# Redesigning a minibinder against the antiterminator BglG

The target is BglG, a transcriptional antiterminator from Thermoanaerobacteraceae, or possibly one domain of it. Its site is a largely helical surface with a hydrophobic middle and charged edges, and the binder is a 64-residue protein with three helices.

Target: MIFNQEISALYKDDYKIALKAIDIISGRLNIKLPEDEAGFIALHLHAAFENSGVSVTMKNTRLVSELVKNIEDMIDRKIETDSIDYLRLITHLKFAIDRIERGMPISNELLVPIKRKFKKAYKIATNVAKLIGNSLDKDVPEDEIGYLAIHIQRLIND

Starting binder: MTEKEIVIEALRELIDWLRARIRSGEGINRERAERAIRGLEILIENVRESPGFSLREVLRARFQ

The predicted pose of the binder on its target:
């Protein structure tokens, strides 16, 4: 299964070039290729730029999709894929995954107030962090959990 | 001409298009275009070396 919604949002510039490639290929083959194939090309372009494997890029994209579904379940809200809330969420999740993979922690000056004031969001963020840590085989710092909780609290308030 | 060869030529055409836009400076982010060219060159090599017969099989071979 291809995650075109996530790919077009996360790797927008790569996706635009991939659509151009599909147009050229379709013309040369004298067939109409589905735009879904653009997602695969975009993953290859992104992986090449990141100097990483295509499999790793797809795994992380799949992880983002799974995290969104888990958040939707825990807050009891469907997040429309064409909404600004969706774009903010998947972008934030992708950047958190990237930071955790690279071992480049973020600091969060507001961690104590977040834990105290936003208990539900912090609990959800802890669950999300556990899923990320399991997938990446890495520990997720508490400052990352706090940062995730801010964004999750925003979704709860809506 | 095989499906692989057609795909490779299409990707090379896109590279040429990007290079032309870099030279002209029109409507292009230079760093972005150069990044895309590097990615397309790697993709071409992956397509060439893949055992698959169709575009979908070739592009998906690295996800398993």
């Amino acid at each position: 299964m291809i995650f075109n919604q996530e790919i077009s949002a996360l790797y927008k510039d790569d996706y635009k070039i991939a659509l151009k490639a599909i147009d050229i290929i379709s013309g040369r083959l004298n067939i109409k290729l589905p735009e879904d194939e653009a997602g695969f090309i975009a993953l290859h372009l992104h992986a090449a730029f990141e100097n990483s494997g295509v499999s790793v890029t797809m795994k992380n994209t799949r992880l983002v999709s799974e995290l969104v579904k888990n958040i939707e379940d825990m807050i009891d809200r469907k997040i429309e894929t064409d909404s600004i809330d969706y774009l903010r969420l998947i972008t934030h999740l992708k950047f958190a995954i990237d930071r955790i993979e690279r071992g480049m922690p973020i600091s969060n000056e507001l961690l104590v107030p977040i834990k105290r004031k936003f208990k539900k969001a912090y609990k959800i963020a802890t669950n999300v962090a556990k899923l990320i840590g399991n997938s990446l085989d890495k520990d997720v710092p508490e400052d990352e959990i706090g940062y995730l909780a801010i964004h999750i609290q925003r979704l709860i308030n809506d | 001409m095989t499906e692989k060869e057609i795909v490779i030529e299409a990707l090379r055409e896109l590279i040429d298009w990007l290079r032309a836009r870099i030279r002209s400076g029109e409507g292009i982010n230079r760093e972005r275009a150069e990044r895309a060219i590097r990615g397309l060159e790697i993709l071409i090599e992956n397509v060439r070396e893949s055992p698959g017969f169709s575009l979908r099989e070739v592009l998906r071979a690295r996800f398993q």

Nothing here is measured in a lab: structures are predicted, and each effect is called from the modelled interface. Each step mutates the template, the best design so far, which changes only when a variant beats it.

## The outer helices

Step 1: L55M with R62L weakens predicted binding. In helix 3, L55 rests on the target's I25, whereas methionine meets the target's L29. Position 62 loses its faint touch on the target's V54 and S55. The whole binder shifts and helix 1 gives up several contacts, though neither mutation can be singled out.

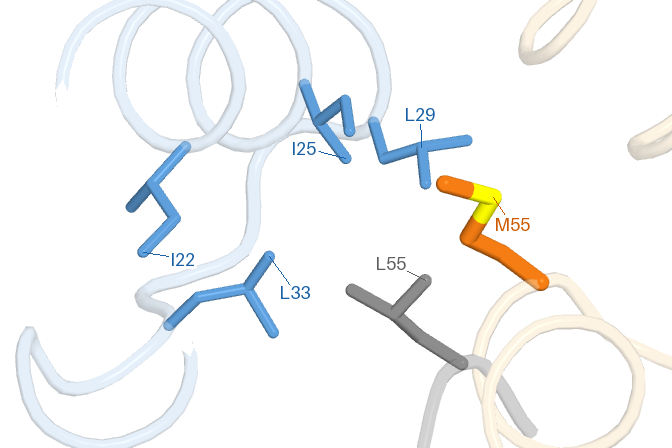
L55M near the target's I25, L29 and L33, with the old side chain gray, the new one orange and target residues blue. Each close-up shows one of several predicted models, with close polar atoms joined by dashes; the text follows the consensus of the predictions, so the two can differ.

Step 2 tests E3A, whose modelled binding is weaker than the template's. E3, early in helix 1, lies against the target's L29, which alanine hardly reaches. The glutamate's carbon stem probably provides useful cover for that leucine.

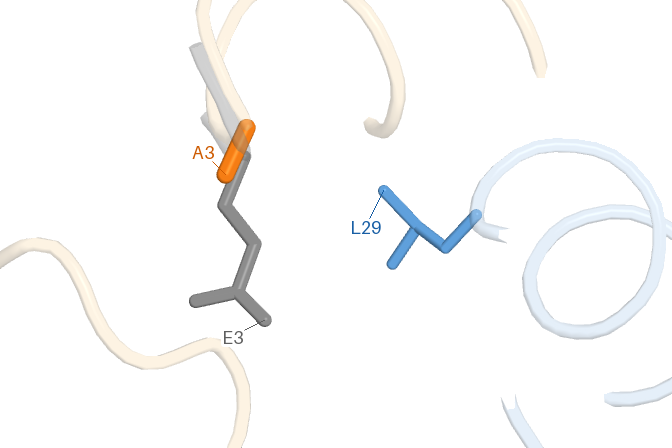
E3A beside the target's L29.

Step 3: for this binder, E9R with W17F is expected to hinder binding greatly. In helix 1, E9 forms a salt bridge with the target's R28, and W17 leans on the target's K20. The variant has no reliable placement. Facing arginine with arginine could be responsible, as could shrinking the ring.

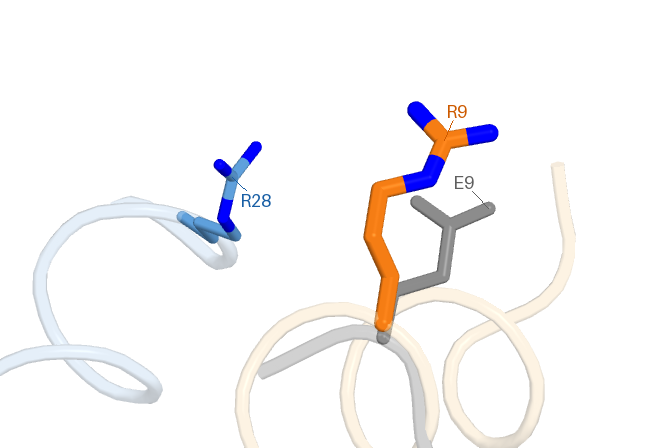
E9R beside the target's R28.

Step 4: looking at R56N with R60L, the computed verdict is unfavorable. Both helix 3 arginines pair with the target's E37, and R60 also contacts the target's F40. Neither replacement holds a steady contact, suggesting that this acidic edge wants a positive partner.

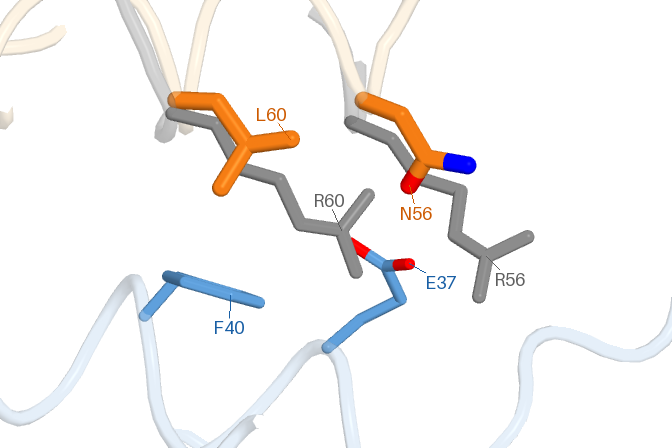
R56N and R60L near the target's E37 and F40.

## The middle of the site and its rim

Step 5: L40K is a large predicted loss for binding. L40 of helix 2 sits against the target's L45, and with lysine the model cannot settle on a pose. Burying a charge on this oily surface is the likely cost.

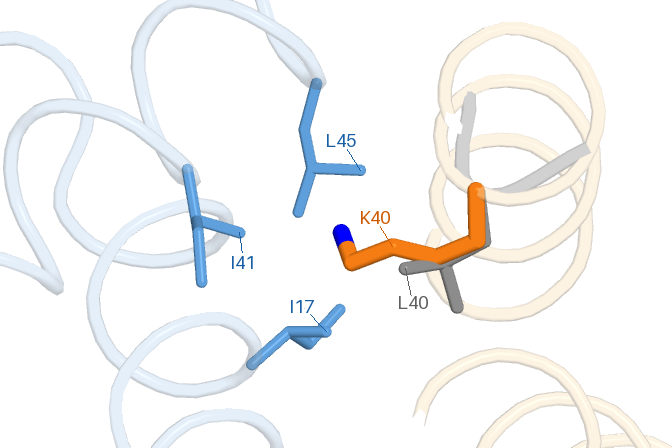
L40K, laid onto the earlier pose, near the target's I17, I41 and L45.

Step 6 flags I6A with L59F as probably looser than the template in the model. I6 covers the target's R28 and L29, while L59 fits among the target's F40, I41 and H44. The variant's pose is uncertain, so lost cover at 6 and crowding at 59 both remain possible.

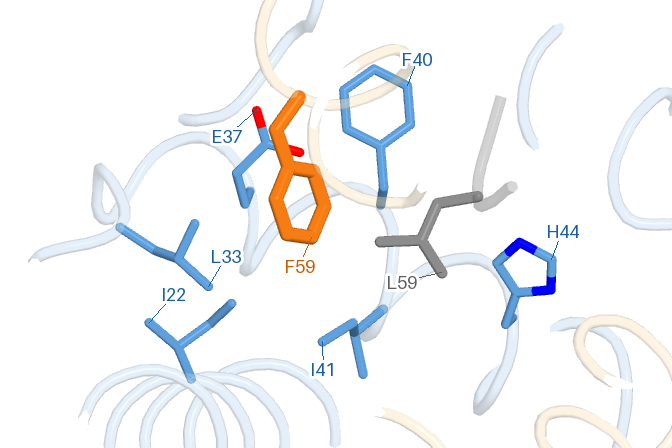
L59F, laid onto the earlier pose, near the target's F40, I41 and H44.

Step 7: R35D weakens predicted binding. R35 of helix 2 makes a salt bridge with the target's D14 and touches the target's F49. No dependable pose emerges with aspartate, which may repel D14 and is a poor neighbor for an aromatic ring.

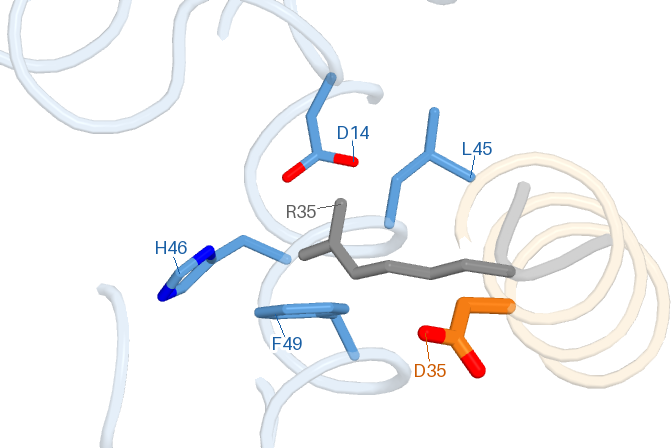
R35D near the target's D14 and F49.

Step 8 examines A10Y, and its computed binding is far weaker than the template's. A10 of helix 1 nestles against the target's I24 and I25. Tyrosine leaves the binder without a trustworthy position, presumably because there is no room for its ring.

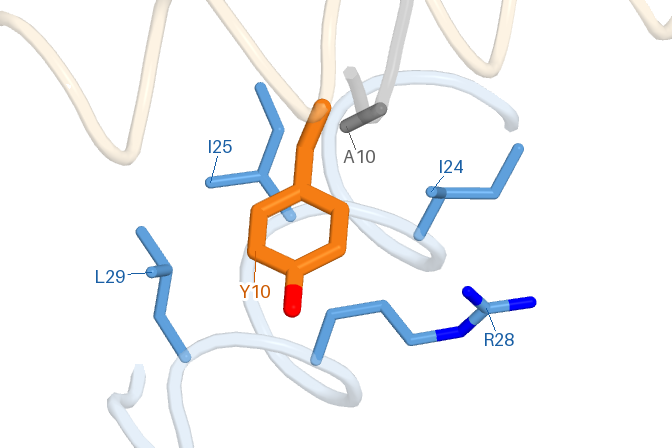
A10Y near the target's I24, I25, R28 and L29.

Step 9: for this binder, R35A is expected to help binding, and the variant becomes the template. The bridge to the target's D14 goes, but alanine still touches the target's F49. The binder's E31 and R32 now reach that ring too, and its R38 hydrogen-bonds to the backbone of the target's A48, although its A36 and I42 each lose a contact. Since aspartate also removes the bridge and fares worse, the benefit seems to come from a small, uncharged side chain letting its neighbors settle around F49.

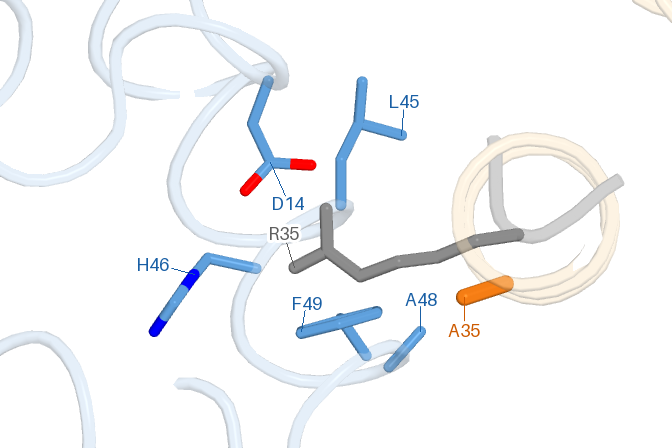
R35A near the target's D14, A48 and F49.

## The two ends of the interface

Step 10: looking at E3R, the predicted verdict is neutral, and E3 stays. Arginine rests on the target's L29 just as glutamate does. Taken with E3A, this suggests that length matters more than charge here.

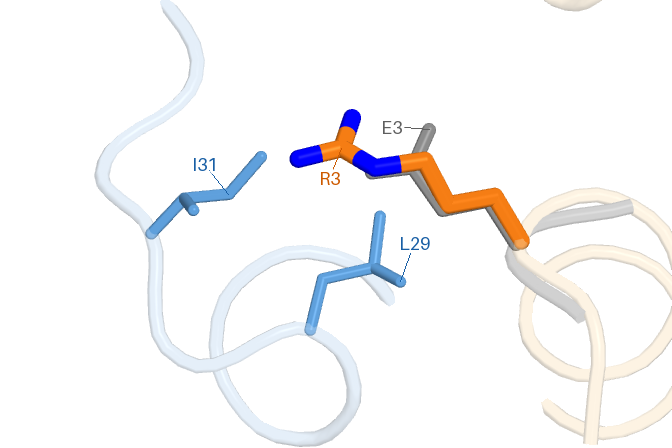
E3R near the target's L29 and I31.

Step 11: A35R with F63R is a large computed loss for binding. A35 touches the target's F49, and F63, at the end of helix 3, contacts the target's F40, L43, V54 and M58. The variant has no convincing pose. Because A35R merely restores the starting residue, suspicion falls mainly on F63R, which brings a charge to a hydrophobic patch.

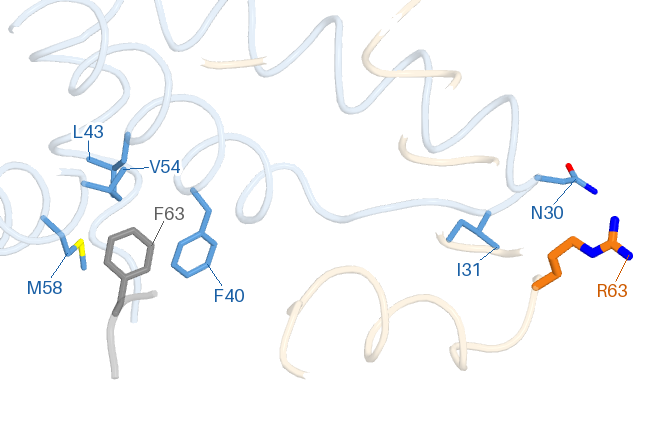
F63R, laid onto the earlier pose, near the target's F40, L43, V54 and M58.

Step 12 flags I6M with A36V as probably far looser than the template, by prediction. I6 lies over the target's R28 and L29, and A36 only grazes the target's I17 and L45. The model cannot place this variant with confidence. Branched valine may crowd helix 2, but methionine's share is unknown.

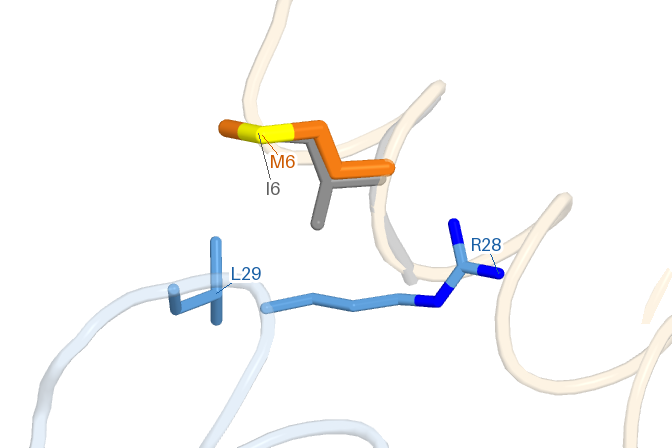
I6M, laid onto the earlier pose, near the target's R28 and L29.

Step 13: L11V with R56W greatly weakens predicted binding. L11 of helix 1 brushes the target's A21 and I25, and R56 pairs with the target's E37. Neither new residue keeps a steady contact. The binder moves, forming other salt bridges while its E3, I6 and V7 lose their packing. Either the shorter reach or the missing charge could contribute.

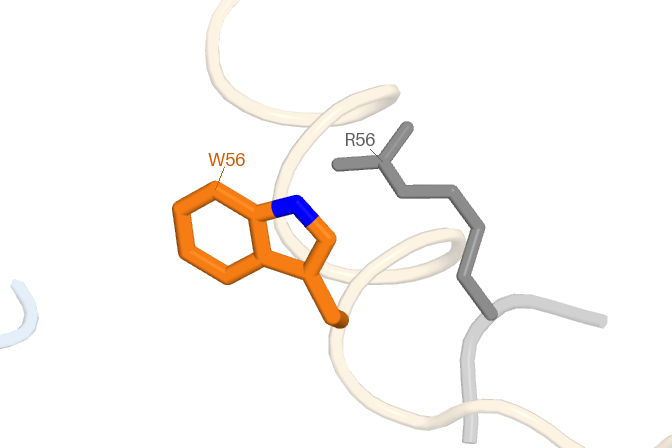
R56W, with the old binder laid onto the new pose and no target residue close enough to draw.

Step 14 assesses F63A, whose modelled binding is stronger than the template's, so it is carried forward. Of the phenylalanine's four target partners, alanine keeps only F40. The binder's L59 gains contact with the target's H44, while the binder's L43 loses its hold on the target's I41 and H44. These contacts do not explain the gain, but they suggest that the ring is dispensable and that arginine's trouble here is its charge or length.

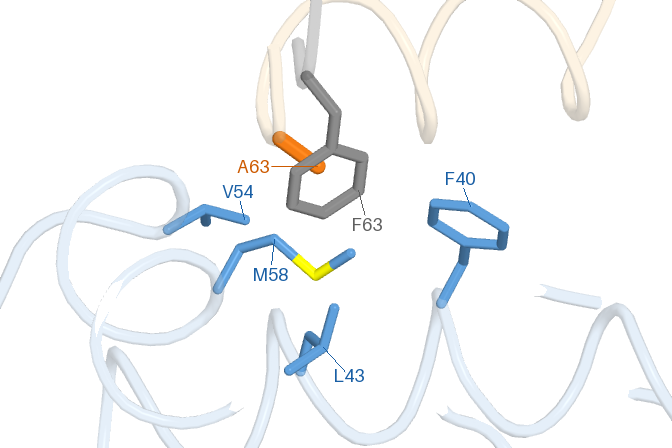
F63A near the target's F40, L43, V54 and M58.

## The inward faces of the helices

Step 15: for this binder, L43F with R62K is expected to hinder binding severely. L43 of helix 2 skims the target's H44, and R62 lies against it. Phenylalanine finds no steady partner, and lysine only grazes the target's H44 and V54. Distant contacts of the binder's E3, A10 and E31 also vanish, hinting that the pair disturbs the overall fit.

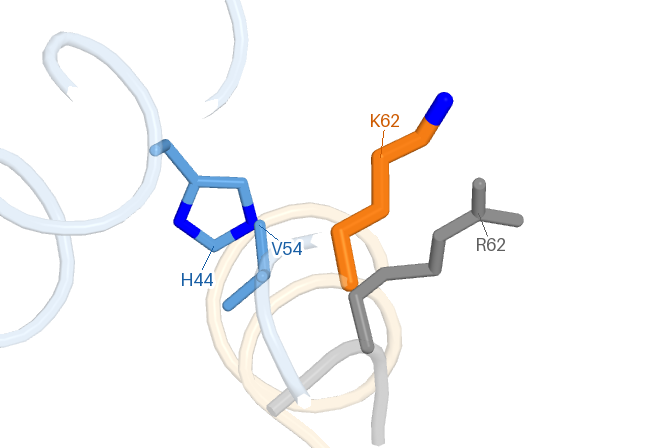
R62K near the target's H44 and V54.

Step 16: looking at L11F with N46D, the computed verdict is favorable, and both enter the template. F11 packs against the target's A21 and I25, which leucine scarcely reaches. Position 46 has no steady target contact before or after. Elsewhere, the binder's L43, L59 and R62 gain contacts while its R32 and R56 each lose one. Better filling by the ring is plausible, though an indirect effect of D46 cannot be excluded.

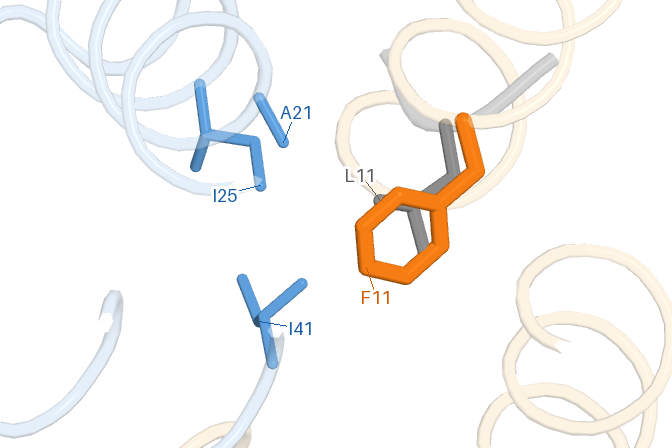
L11F near the target's A21, I25 and I41.

Step 17: I6Q with G39A is a predicted gain for binding, and both are kept. Glutamine preserves isoleucine's contact with the target's L29 and hydrogen-bonds to the target's R28. In helix 2, G39 hardly meets the target, whereas alanine's methyl reaches the target's L45 and may also steady the helix. The binder's R32 picks up the target's D13 and D14, while its V7 and F11 each shed a contact. Either mutation, or both, may be responsible.

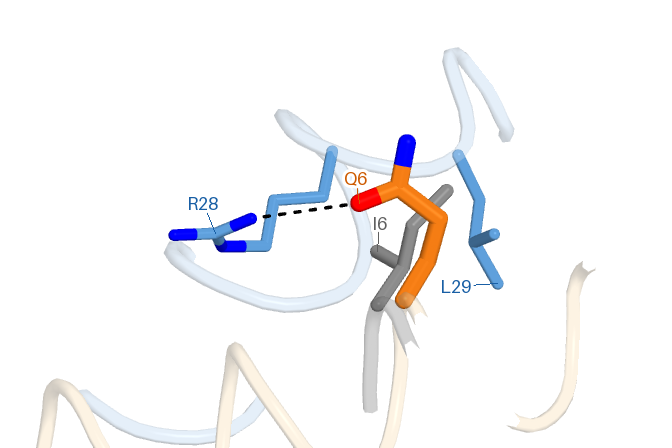
I6Q beside the target's R28 and L29.

## What the target wants

The best design carries I6Q, L11F, R35A, G39A, N46D and F63A. Its modelled interface is confident, and it is predicted to bind far better than the starting binder.

Final binder: MTEKEQVIEAFRELIDWLRARIRSGEGINRERAEAAIRALEILIEDVRESPGFSLREVLRARAQ

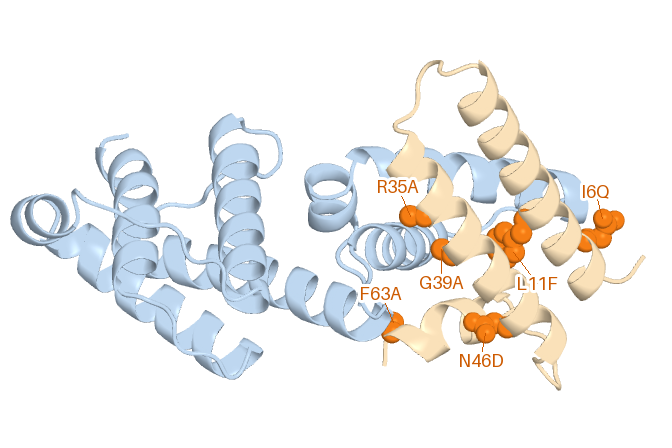
The final complex, with the target pale blue, the binder pale orange and side chains that differ from the start as orange spheres.

The predictions favor a nonpolar center with side chains sized to the available space. Binder positions 10 and 35 suit alanine, against the target's I24/I25 and F49 respectively, as does 63 against the target's F40. The binder's L40 covers the target's L45, and its L14, L55 and L59 complete the modelled core. F11 and A39 also appear to fit, though each arrives with another mutation.

At the rim, the predictions favor a long side chain at binder position 3 and complementary polar groups elsewhere. In the final model, the binder's Q6 and E13 meet the target's R28, its R32 pairs with the target's D13 and D14, and its R60 with the target's E37.

The predictions argue against bulk at binder position 10, positive charge at 40 or 63, an acid at 35, and removing both arginines near the target's E37. A salt bridge or large ring is not automatically worth keeping: at 35 and 63, the modelled binder does better with alanine.